# Reading a binder interface, mutation by mutation: an antibody Fv against a DsrE family protein

The target is a DsrE family protein from Verrucomicrobiota, a family best known for its links to sulfur chemistry in bacteria. The sequence may be one domain of a longer protein.

Target sequence: MKNAIIILSDPRAGSDEATSRLLNALAFADECQRNADELEIVFAGTGTRWPQELAKPTHPAHTRYSALREHVRGASRSCAVRNDAVPGLEAVGVPLIADNLVPGSQGVASLRRYVADGWHVTTF

The site brings together charge and grease. A helix carries E90, A91 and V92, and runs into a loop with G93, V94, P95 and L96. To one side are Q52, A55 and the K56-P57-T58 loop. To the other are E40, R69 and R73.

The binder is an antibody Fv, with a heavy chain (HC) and a light chain (LC), each numbered sequentially from its first residue.

Starting sequence: VH: EVQLQQSGPGLVKPSQTLSLTCAISGDSVDTARASWNWIRQSPSRGLEWLGRTLYIDEWINDYAVSVKSRITINPDTSKNQFSLQLNSVTPEDTAVYYCARRGTDGETSPGRYALDVWGQGTMVTVSS VL: QAVVTQPASVSGSPGQSITISCTGTSSRPYFMNYVSWYQQHPGKAPKLIIYEAKKRPSGISYRFSGSKSGNTASLTISGLQAEDEANYYCSSGAYPISFGGGTKVTVL

Predicted complex (target, then binder):
């Protein structure tokens, strides 16, 4: 099975909903890994703010995220620029993805490419 | 101009701790614009990344799986340094050890995602 | 576990062009957009010569150029000179950081 997990929720929302979406994304990713699925994790929109927070040892999801870190493909470039996430993403080694050349943007991550390539796409 | 200067002993006995220090000039160890890495090189393994430390509101450490149980990297802001400790060494830990800066943008360094500044290297032999 | 592979050696005559390949072992070629190349002379630390697959740091000769196509990045050295004889390493943008096995360049 091929699973692409797109994380859009905002760590700055300051709500249980944002934290719950992130934790459920990681729980699903862990389930995919345990079943030997092909797995990719992409951060998009306000979700581009997550990787620098998840890298912090004091973050409650740090250990779960660290175990899945090899499956993180990257973060949507134009989303990261818009959300001031580029420095943090570069510092923690999360690449910027720009393979969907949306006019007026610096490029975003292509979700359609996953669908065309037979991946199940799940958003959080 | 950023420069890295290494120090530490070149001979370590098996089962002891390897300890090296990297002094930074021209940059700060707690900058948000770089991470501070240790790499080693041997004829049998080539270049091998060992781990890094960086500061984003707090210290973030990551270590290579192969050494994770034995390695510690410590920043020291007062001396503007970062250190490597590798416990329980064996002859297979014999290598040249390098510290290196990884830049996070092009403003203070030429390369993103790249090791743009390297220390001079320290040959460490693990032998009785 | 190398994420990328390189040929063990490449040779050329002075003034010639040579190319060193760096091929990803992953099915995800987008990491190759962030390949970096390092030159290492004997007894010296590695030196960054190409980053982000194609970009040259300040002070690096225009004779060094990088390219990529799909899952393969390439380093080209044009106008080969004796001082280009060294080991060359690539590293992909994948995390954790890993290096190719290195390529020894011999100038004939």
């Amino acid at each position: 099975m091929k699973n692409a997990i797109i994380i859009l929720s905002d760590p700055r929302a300051g709500s249980d909903e944002a934290t719950s979406r992130l934790l459920n994304a990681l729980a699903f990713a862990d389930e995919c890994q345990r079943n030997a699925d092909e797995l990719e994790i992409v951060f998009a929109g306000t979700g581009t703010r997550w990787p620098q927070e998840l890298a912090k040892p004091t973050h409650p999801a740090h250990t779960r995220y660290s175990a899945l870190r090899e499956h993180v493909r990257g973060a949507s470039r134009s989303c990261a620029v818009r959300n001031d996430a580029v420095p943090g993403l570069e510092a923690v080694g999360v690449p910027l993805i720009a393979d969907n050349l949306v006019p007026g943007s610096q490029g975003v991550a292509s979700l359609r490419r996953y669908v065309a390539d037979g991946w199940h796409v799940t958003t959080f | 101009e950023v420069q890295l200067q290494q120090s530490g002993p070149g001979l370590v006995k098996p089962s002891q701790t390897l300890s090296l220090t990297c002094a930074i000039s021209g940059d700060s160890v707690d900058t948000a614009r770089a991470s501070w890495n240790w790499i080693r090189q041997s004829p049998s393994r080539g270049l091998e990344w060992l781990g890094r430390t960086l500061y984003i509101d707090e210290w973030i450490n990551d270590y290579a799986v192969s050494v994770k149980s034995r390695i510690t990297i410590n920043p020291d802001t007062s001396k503007n340094q970062f250190s490597l400790q590798l416990n329980s060494v064996t002859p297979e830990d014999t290598a040249v050890y390098y510290c290196a800066r990884r830049g996070t943008d092009g403003e203070t360094s030429p390369g993103r995602y790249a090791l743009d500044v390297w220390g001079q290297g320290t040959m460490v032999t693990v032998s009785s | 576990q190398a994420v990328v592979t390189q040929p063990a050696s490449v040779s050329g005559s002075p003034g010639q062009s040579i190319t060193i390949s760096c091929t990803g072992t992953s099915s995800r070629p987008y990491f190759m957009n962030y390949v970096s190349w390092y030159q290492q002379h004997p007894g010296k630390a590695p030196k960054l010569i190409i980053y982000e697959a194609k970009k040259r740091p300040s002070g690096i000769s225009y004779r060094f150029s990088g390219s990529k196509s799909g899952n393969t990045a390439s380093l080209t050295i044009s106008g080969l000179q004796a001082e280009d004889e060294a080991n060359y390493y690539c590293s992909s943008g994948a995390y954790p950081i890993s290096f190719g096995g290195g390529t020894k360049v011999t100038v004939l």

In the starting model, HC D57 and E58 face target K56, HC R112 pairs with E90, and LC R28 pairs with E40. HC Y113 and LC F31 and Y34 cover P95.

No lab measurement stands behind any of this: a structure prediction model supplies the structures, and its own scoring of the interface decides each effect. Each mutant is compared with the parent sequence, meaning the best design so far.

## HC T31N

T31 sits in CDR-H1 and has no lasting contact with the target. The mutation swaps one small polar residue for another. Does it favour or disfavour binding?

Result: It is predicted to do neither, and the parent sequence stays as it is. N31 makes no lasting contact either. HC R33 now reaches target P87, but that brings no predicted gain. A polar swap away from the interface plausibly has little to act on.

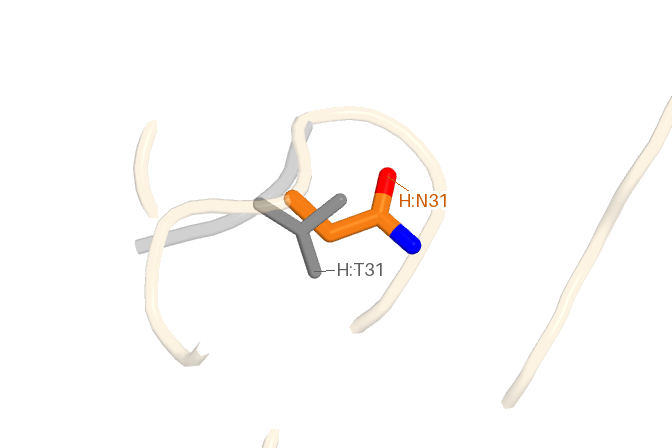
Close-up of HC T31N, old side chain in gray and new one in orange; no target residue is close enough to be drawn. Dashes in these pictures mark polar contacts in a single prediction; the text follows the consensus of the predictions, so the two can differ.

## HC T104V, LC Y30P and LC Y95H

Three mutations arrive together. In CDR-H3, T104 touches E90 and A91. In CDR-L1, Y30 hydrogen-bonds to E40 and rests against R73. In CDR-L3, Y95 lies against R69. Does the triple mutant retain, exceed or fall short of the parent's binding?

Result: It is predicted to exceed it, and becomes the new parent sequence. H95 keeps R69 and adds G93, while V104 and P30 touch the target only lightly. The backbone of LC P29 now hydrogen-bonds to R73. The contacts don't single out a cause, and the three mutations can't be separated.

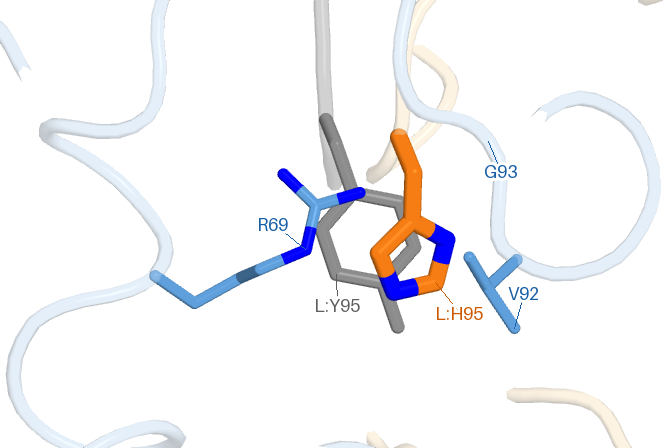
Close-up of LC Y95H, with target residues R69, V92 and G93.

## LC A94H

A94, next door in CDR-L3, lightly touches G93 and P95. The mutation puts a much larger, polar ring there. How does it alter the way the binder recognises the target?

Result: Recognition is predicted to worsen, so the parent sequence stands. H94 has no lasting contact with the target. The likely reason is size: the bulkier side chain seems not to fit where alanine does.

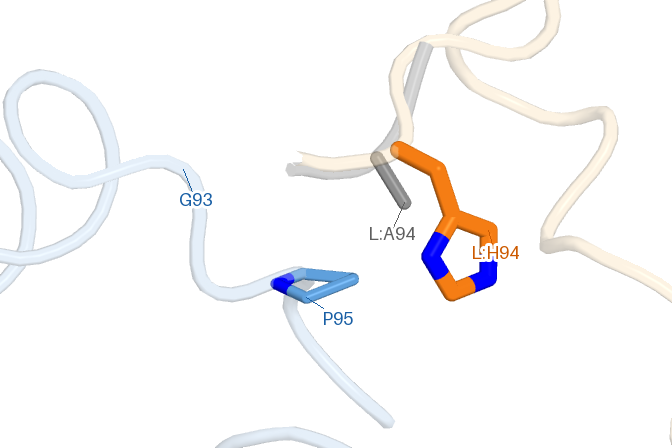
Close-up of LC A94H, with target residues G93 and P95.

## LC F31L and LC Y34G

Both positions are in CDR-L1. F31 covers R73, P95 and I97, and Y34 also lies against P95. The mutations shrink one aromatic side chain and remove the other. Should we expect the binder to improve?

Result: No, a large decline is predicted, and the parent sequence is kept. L31 holds on to R73 but loses P95 and I97, and G34 touches nothing lasting. LC R28 gains W119, which doesn't make up for it. Losing two aromatic surfaces over P95 probably explains the drop, though the pair can't be split.

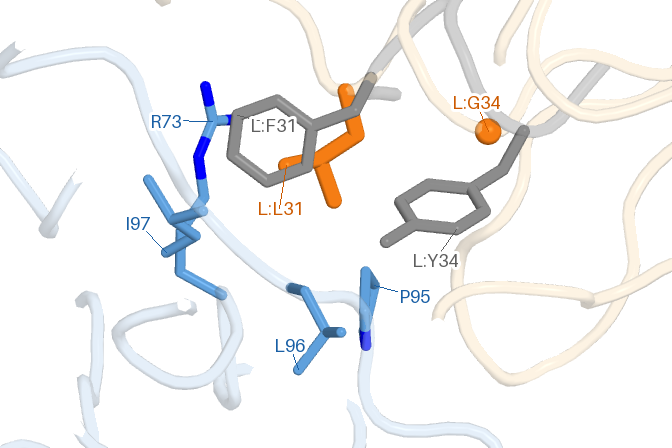
Close-up of LC F31L and Y34G, with target residues R73, P95, L96 and I97.

## LC P96R

P96 in CDR-L3 has no lasting contact with the target. The mutation introduces a long, positively charged side chain. How should this mutant rank against the parent sequence?

Result: Above it, by prediction, and it is carried forward. R96 comes lightly near E70, and opposite charges may help. Around it, LC A94 now rests on G93 and P95 and HC I56 reaches A91, while HC Y113 gives up its hydrogen bond to the backbone of V94.

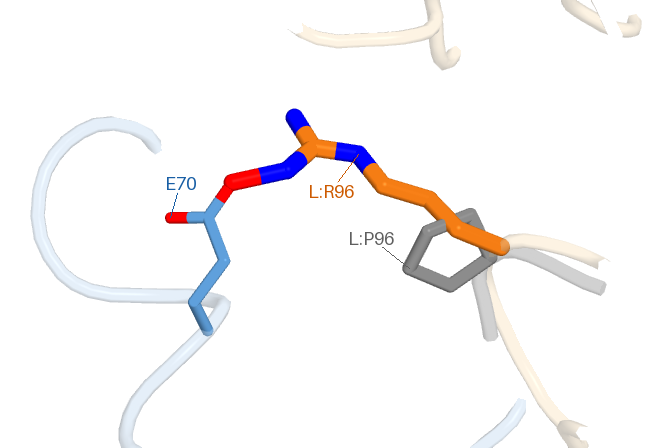
Close-up of LC P96R, with target residue E70.

## HC D57Q, HC E58S and LC Y34D

In CDR-H2, D57 forms a salt bridge with K56. Its neighbour E58 touches K56, P57 and T58, and hydrogen-bonds to T58's side chain and backbone. LC Y34 again lies against P95. Do these mutations together favour or disfavour binding?

Result: They are predicted to disfavour it strongly, and the parent sequence stays. Q57 still hydrogen-bonds to K56 but has no charge to offer it. S58 only grazes K56 and P57, and D34 loses P95. Removing two negative charges beside a lysine is a likely contributor, but the three effects can't be told apart.

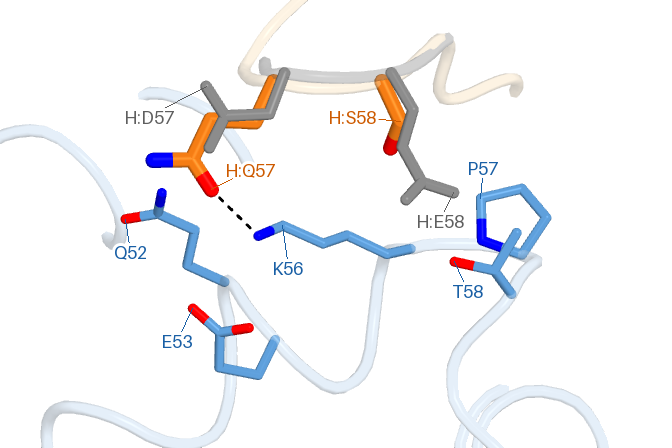
Close-up of HC E58S and D57Q, with target residues Q52, E53, K56, P57 and T58.

## HC I56L

I56, also in CDR-H2, touches Q52 and A91. The mutation keeps the side chain greasy and the same size, changing only its branching. Does the mutant retain, exceed or fall short of the parent's binding?

Result: It is predicted to exceed it, and becomes the new parent sequence. The contacts don't explain why: L56 keeps Q52 but loses A91, and LC H95 lets go of G93.

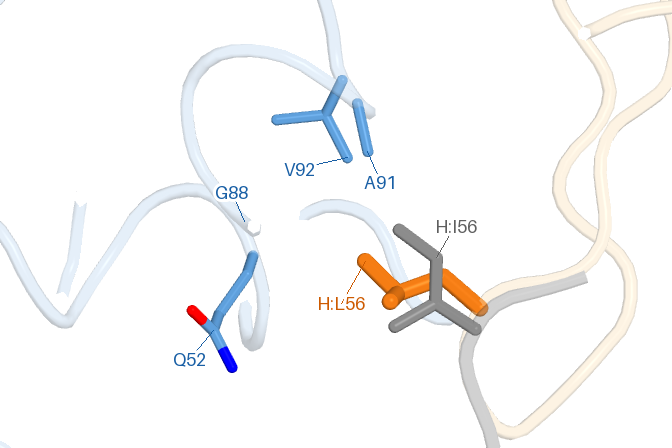
Close-up of HC I56L, with target residues Q52, G88, A91 and V92.

## HC E58Y and LC R28K

E58 still holds the K56-P57-T58 loop. LC R28 forms a salt bridge with E40 and also touches W119. One mutation trades a charge for an aromatic ring, and the other keeps the charge but changes its carrier. How do they alter recognition?

Result: Recognition is predicted to worsen greatly, and the parent sequence stands. Y58 touches K56 and P57 and hydrogen-bonds to the backbone of Q52, but T58 is lost, and so is the salt bridge from HC D57 to K56. K28 only skims L39 and E40. Weaker charge pairing on both sides is the likely reason, with the two shares unknown.

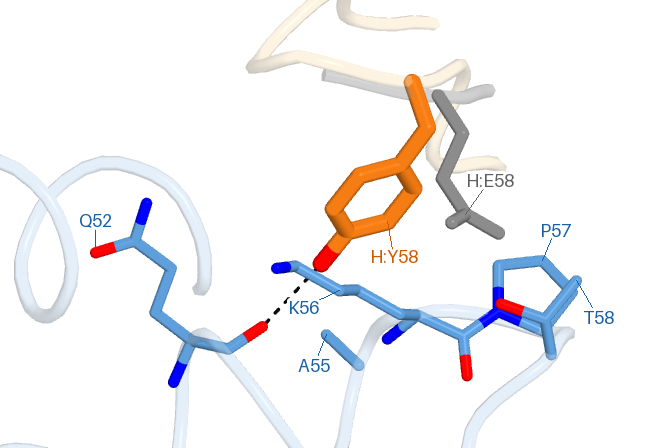
Close-up of HC E58Y, with target residues Q52, A55, K56, P57 and T58.

## HC L56S

L56 rests against Q52. The mutation replaces it with a small, polar serine. Should we expect the binder to improve?

Result: No, a decline is predicted, so L56 stays in the parent sequence. S56 only brushes A91, and HC I60 loses its contact with K56. Serine probably offers too little nonpolar surface here.

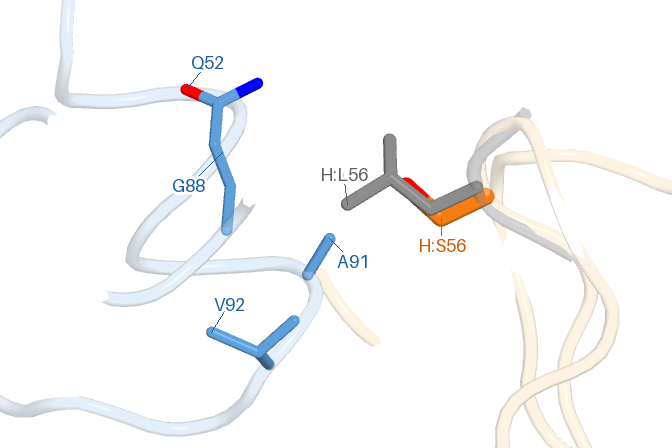
Close-up of HC L56S, with target residues Q52, G88, A91 and V92.

## LC H95P

H95 lies against R69. The mutation removes its ring and puts in a compact, rigid proline. How should this mutant rank against the parent sequence?

Result: Far below it, by prediction, and the parent sequence is kept. P95 makes only light contact with R69, V92 and G93, and HC Y113 loses its hydrogen bond to the backbone of E90. The missing aromatic ring is a plausible reason.

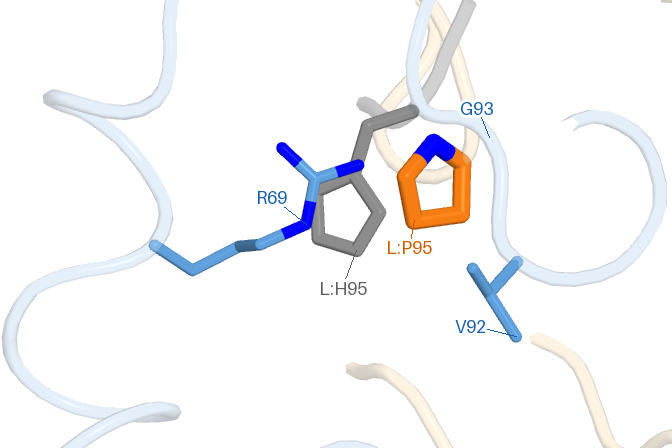
Close-up of LC H95P, with target residues R69, V92 and G93.

## HC R52F, HC I60L and LC S27H

In CDR-H2, R52 lightly touches A91 and V92, while I60 rests on A55 and K56. In CDR-L1, S27 lightly touches E38. Do the three mutations favour or disfavour binding?

Result: They are predicted to disfavour it strongly, and the parent sequence stays. L60 keeps both of its contacts, whereas F52 and H27 have none that last. Such faint contacts are a thin explanation for so large a drop, and no single mutation can be blamed.

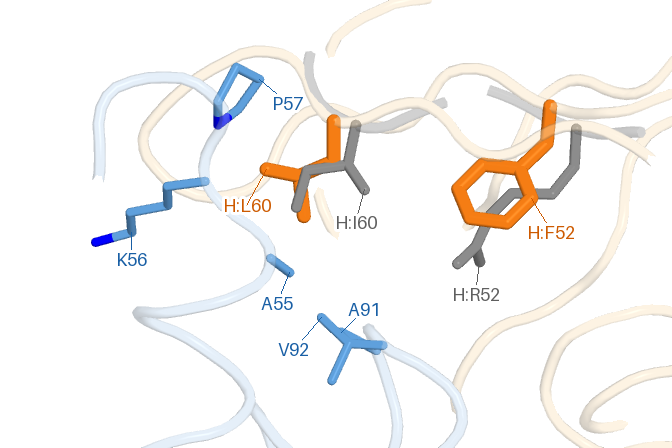
Close-up of HC I60L and R52F, with target residues A55, K56, P57, A91 and V92.

## LC H95F

Here H95, still resting on R69, becomes phenylalanine: another aromatic ring, but a nonpolar one. Does the mutant retain, exceed or fall short of the parent's binding?

Result: It is predicted to retain it, so the parent sequence is unchanged. F95 keeps the contact with R69. Nearby, LC R96 settles against E70, while HC Y113 loses its hydrogen bond to the backbone of E90. An aromatic ring seems to be what matters more than its polarity.

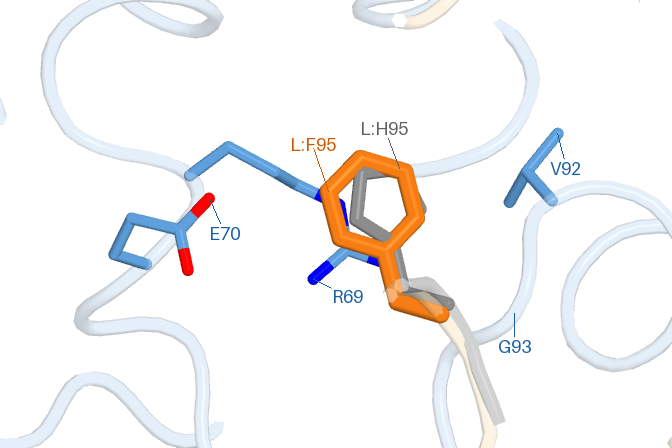
Close-up of LC H95F, with target residues R69, E70, V92 and G93.

## HC R102M and HC Y113W

Both are in CDR-H3. R102 has no lasting contact with the target. Y113 touches E90 and G93, and hydrogen-bonds to the backbone of E90. How do the mutations alter recognition?

Result: Recognition is predicted to improve, and the double mutant becomes the new parent sequence. W113 keeps all of Y113's contacts and adds V94 and P95, while M102 still touches nothing lasting. Tryptophan's larger aromatic surface is a likely reason, though R102M can't be ruled out as a contributor.

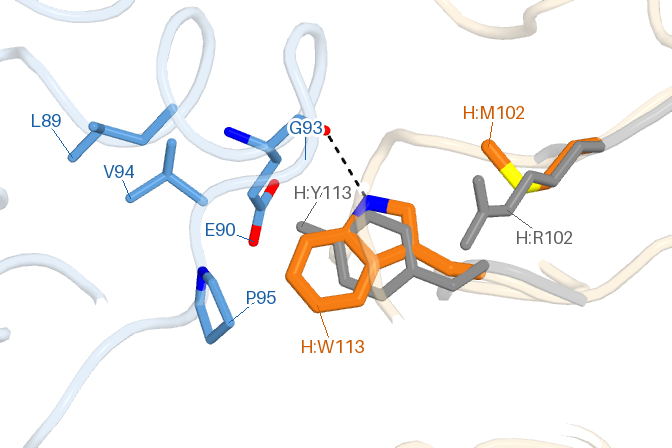
Close-up of HC Y113W and R102M, with target residues L89, E90, G93, V94 and P95.

## HC R112T

R112, beside W113, forms a salt bridge with E90. The mutation leaves a short, uncharged side chain. Should we expect the binder to improve?

Result: No, a decline is predicted, and R112 stays. T112 has no lasting contact with the target. New hydrogen bonds to L96 and G93 from the light chain don't compensate. Losing the positive charge opposite E90 is the likely reason.

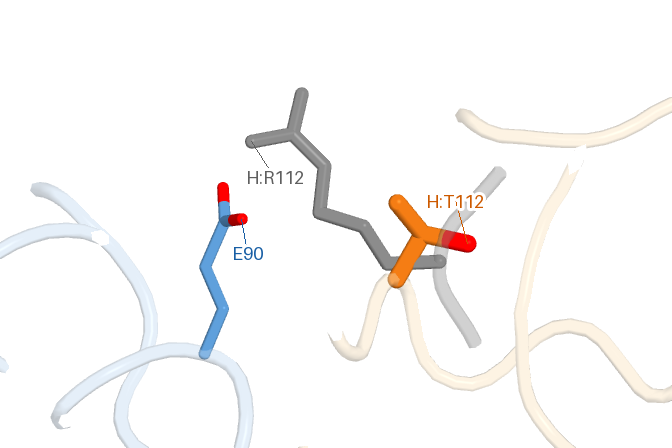
Close-up of HC R112T, with target residue E90.

## The final design

The best design is therefore the HC R102M and Y113W mutant, which also carries HC I56L and T104V, and LC Y30P, Y95H and P96R. It is predicted to bind far better than the starting design. Whether it binds in reality is unknown.

Final sequence: VH: EVQLQQSGPGLVKPSQTLSLTCAISGDSVDTARASWNWIRQSPSRGLEWLGRTLYLDEWINDYAVSVKSRITINPDTSKNQFSLQLNSVTPEDTAVYYCARMGVDGETSPGRWALDVWGQGTMVTVSS VL: QAVVTQPASVSGSPGQSITISCTGTSSRPPFMNYVSWYQQHPGKAPKLIIYEAKKRPSGISYRFSGSKSGNTASLTISGLQAEDEANYYCSSGAHRISFGGGTKVTVL

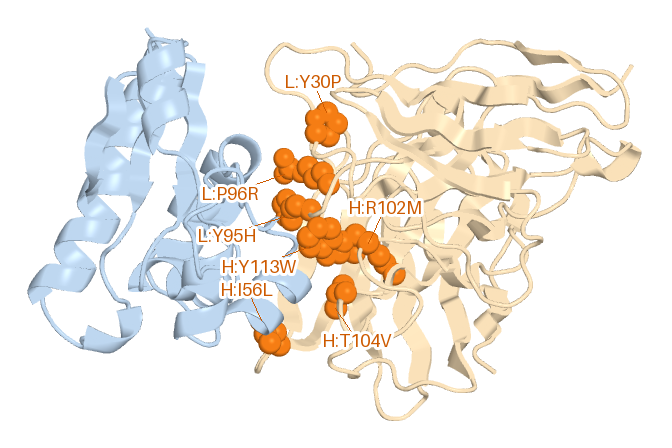
The whole final complex, target in pale blue and binder in pale orange, with the side chains that differ from the start as orange spheres.

## What this target wants from a binder

The predictions favor matching the target's charges. E90 is met by an arginine at HC 112, and replacing that arginine alone costs predicted binding. K56 is met by acids at HC 57 and 58, and E40 by arginine at LC 28. Mutants that change these three positions all fall far short, but always in combination, so each residue's own share is unsettled.

Around P95, the predictions favor broad aromatic side chains: tryptophan at HC 113, phenylalanine at LC 31 and tyrosine at LC 34. Again, the evidence comes from combined mutations. LC 95 is clearer: histidine and phenylalanine rank level over R69, while proline is best avoided.

HC 56 favors a greasy side chain, leucine over isoleucine, and not serine. LC 94 favors small alanine over histidine. At LC 96, arginine near E70 is preferred to proline. Finally, HC 31 shows that a residue without target contacts can change with little predicted effect.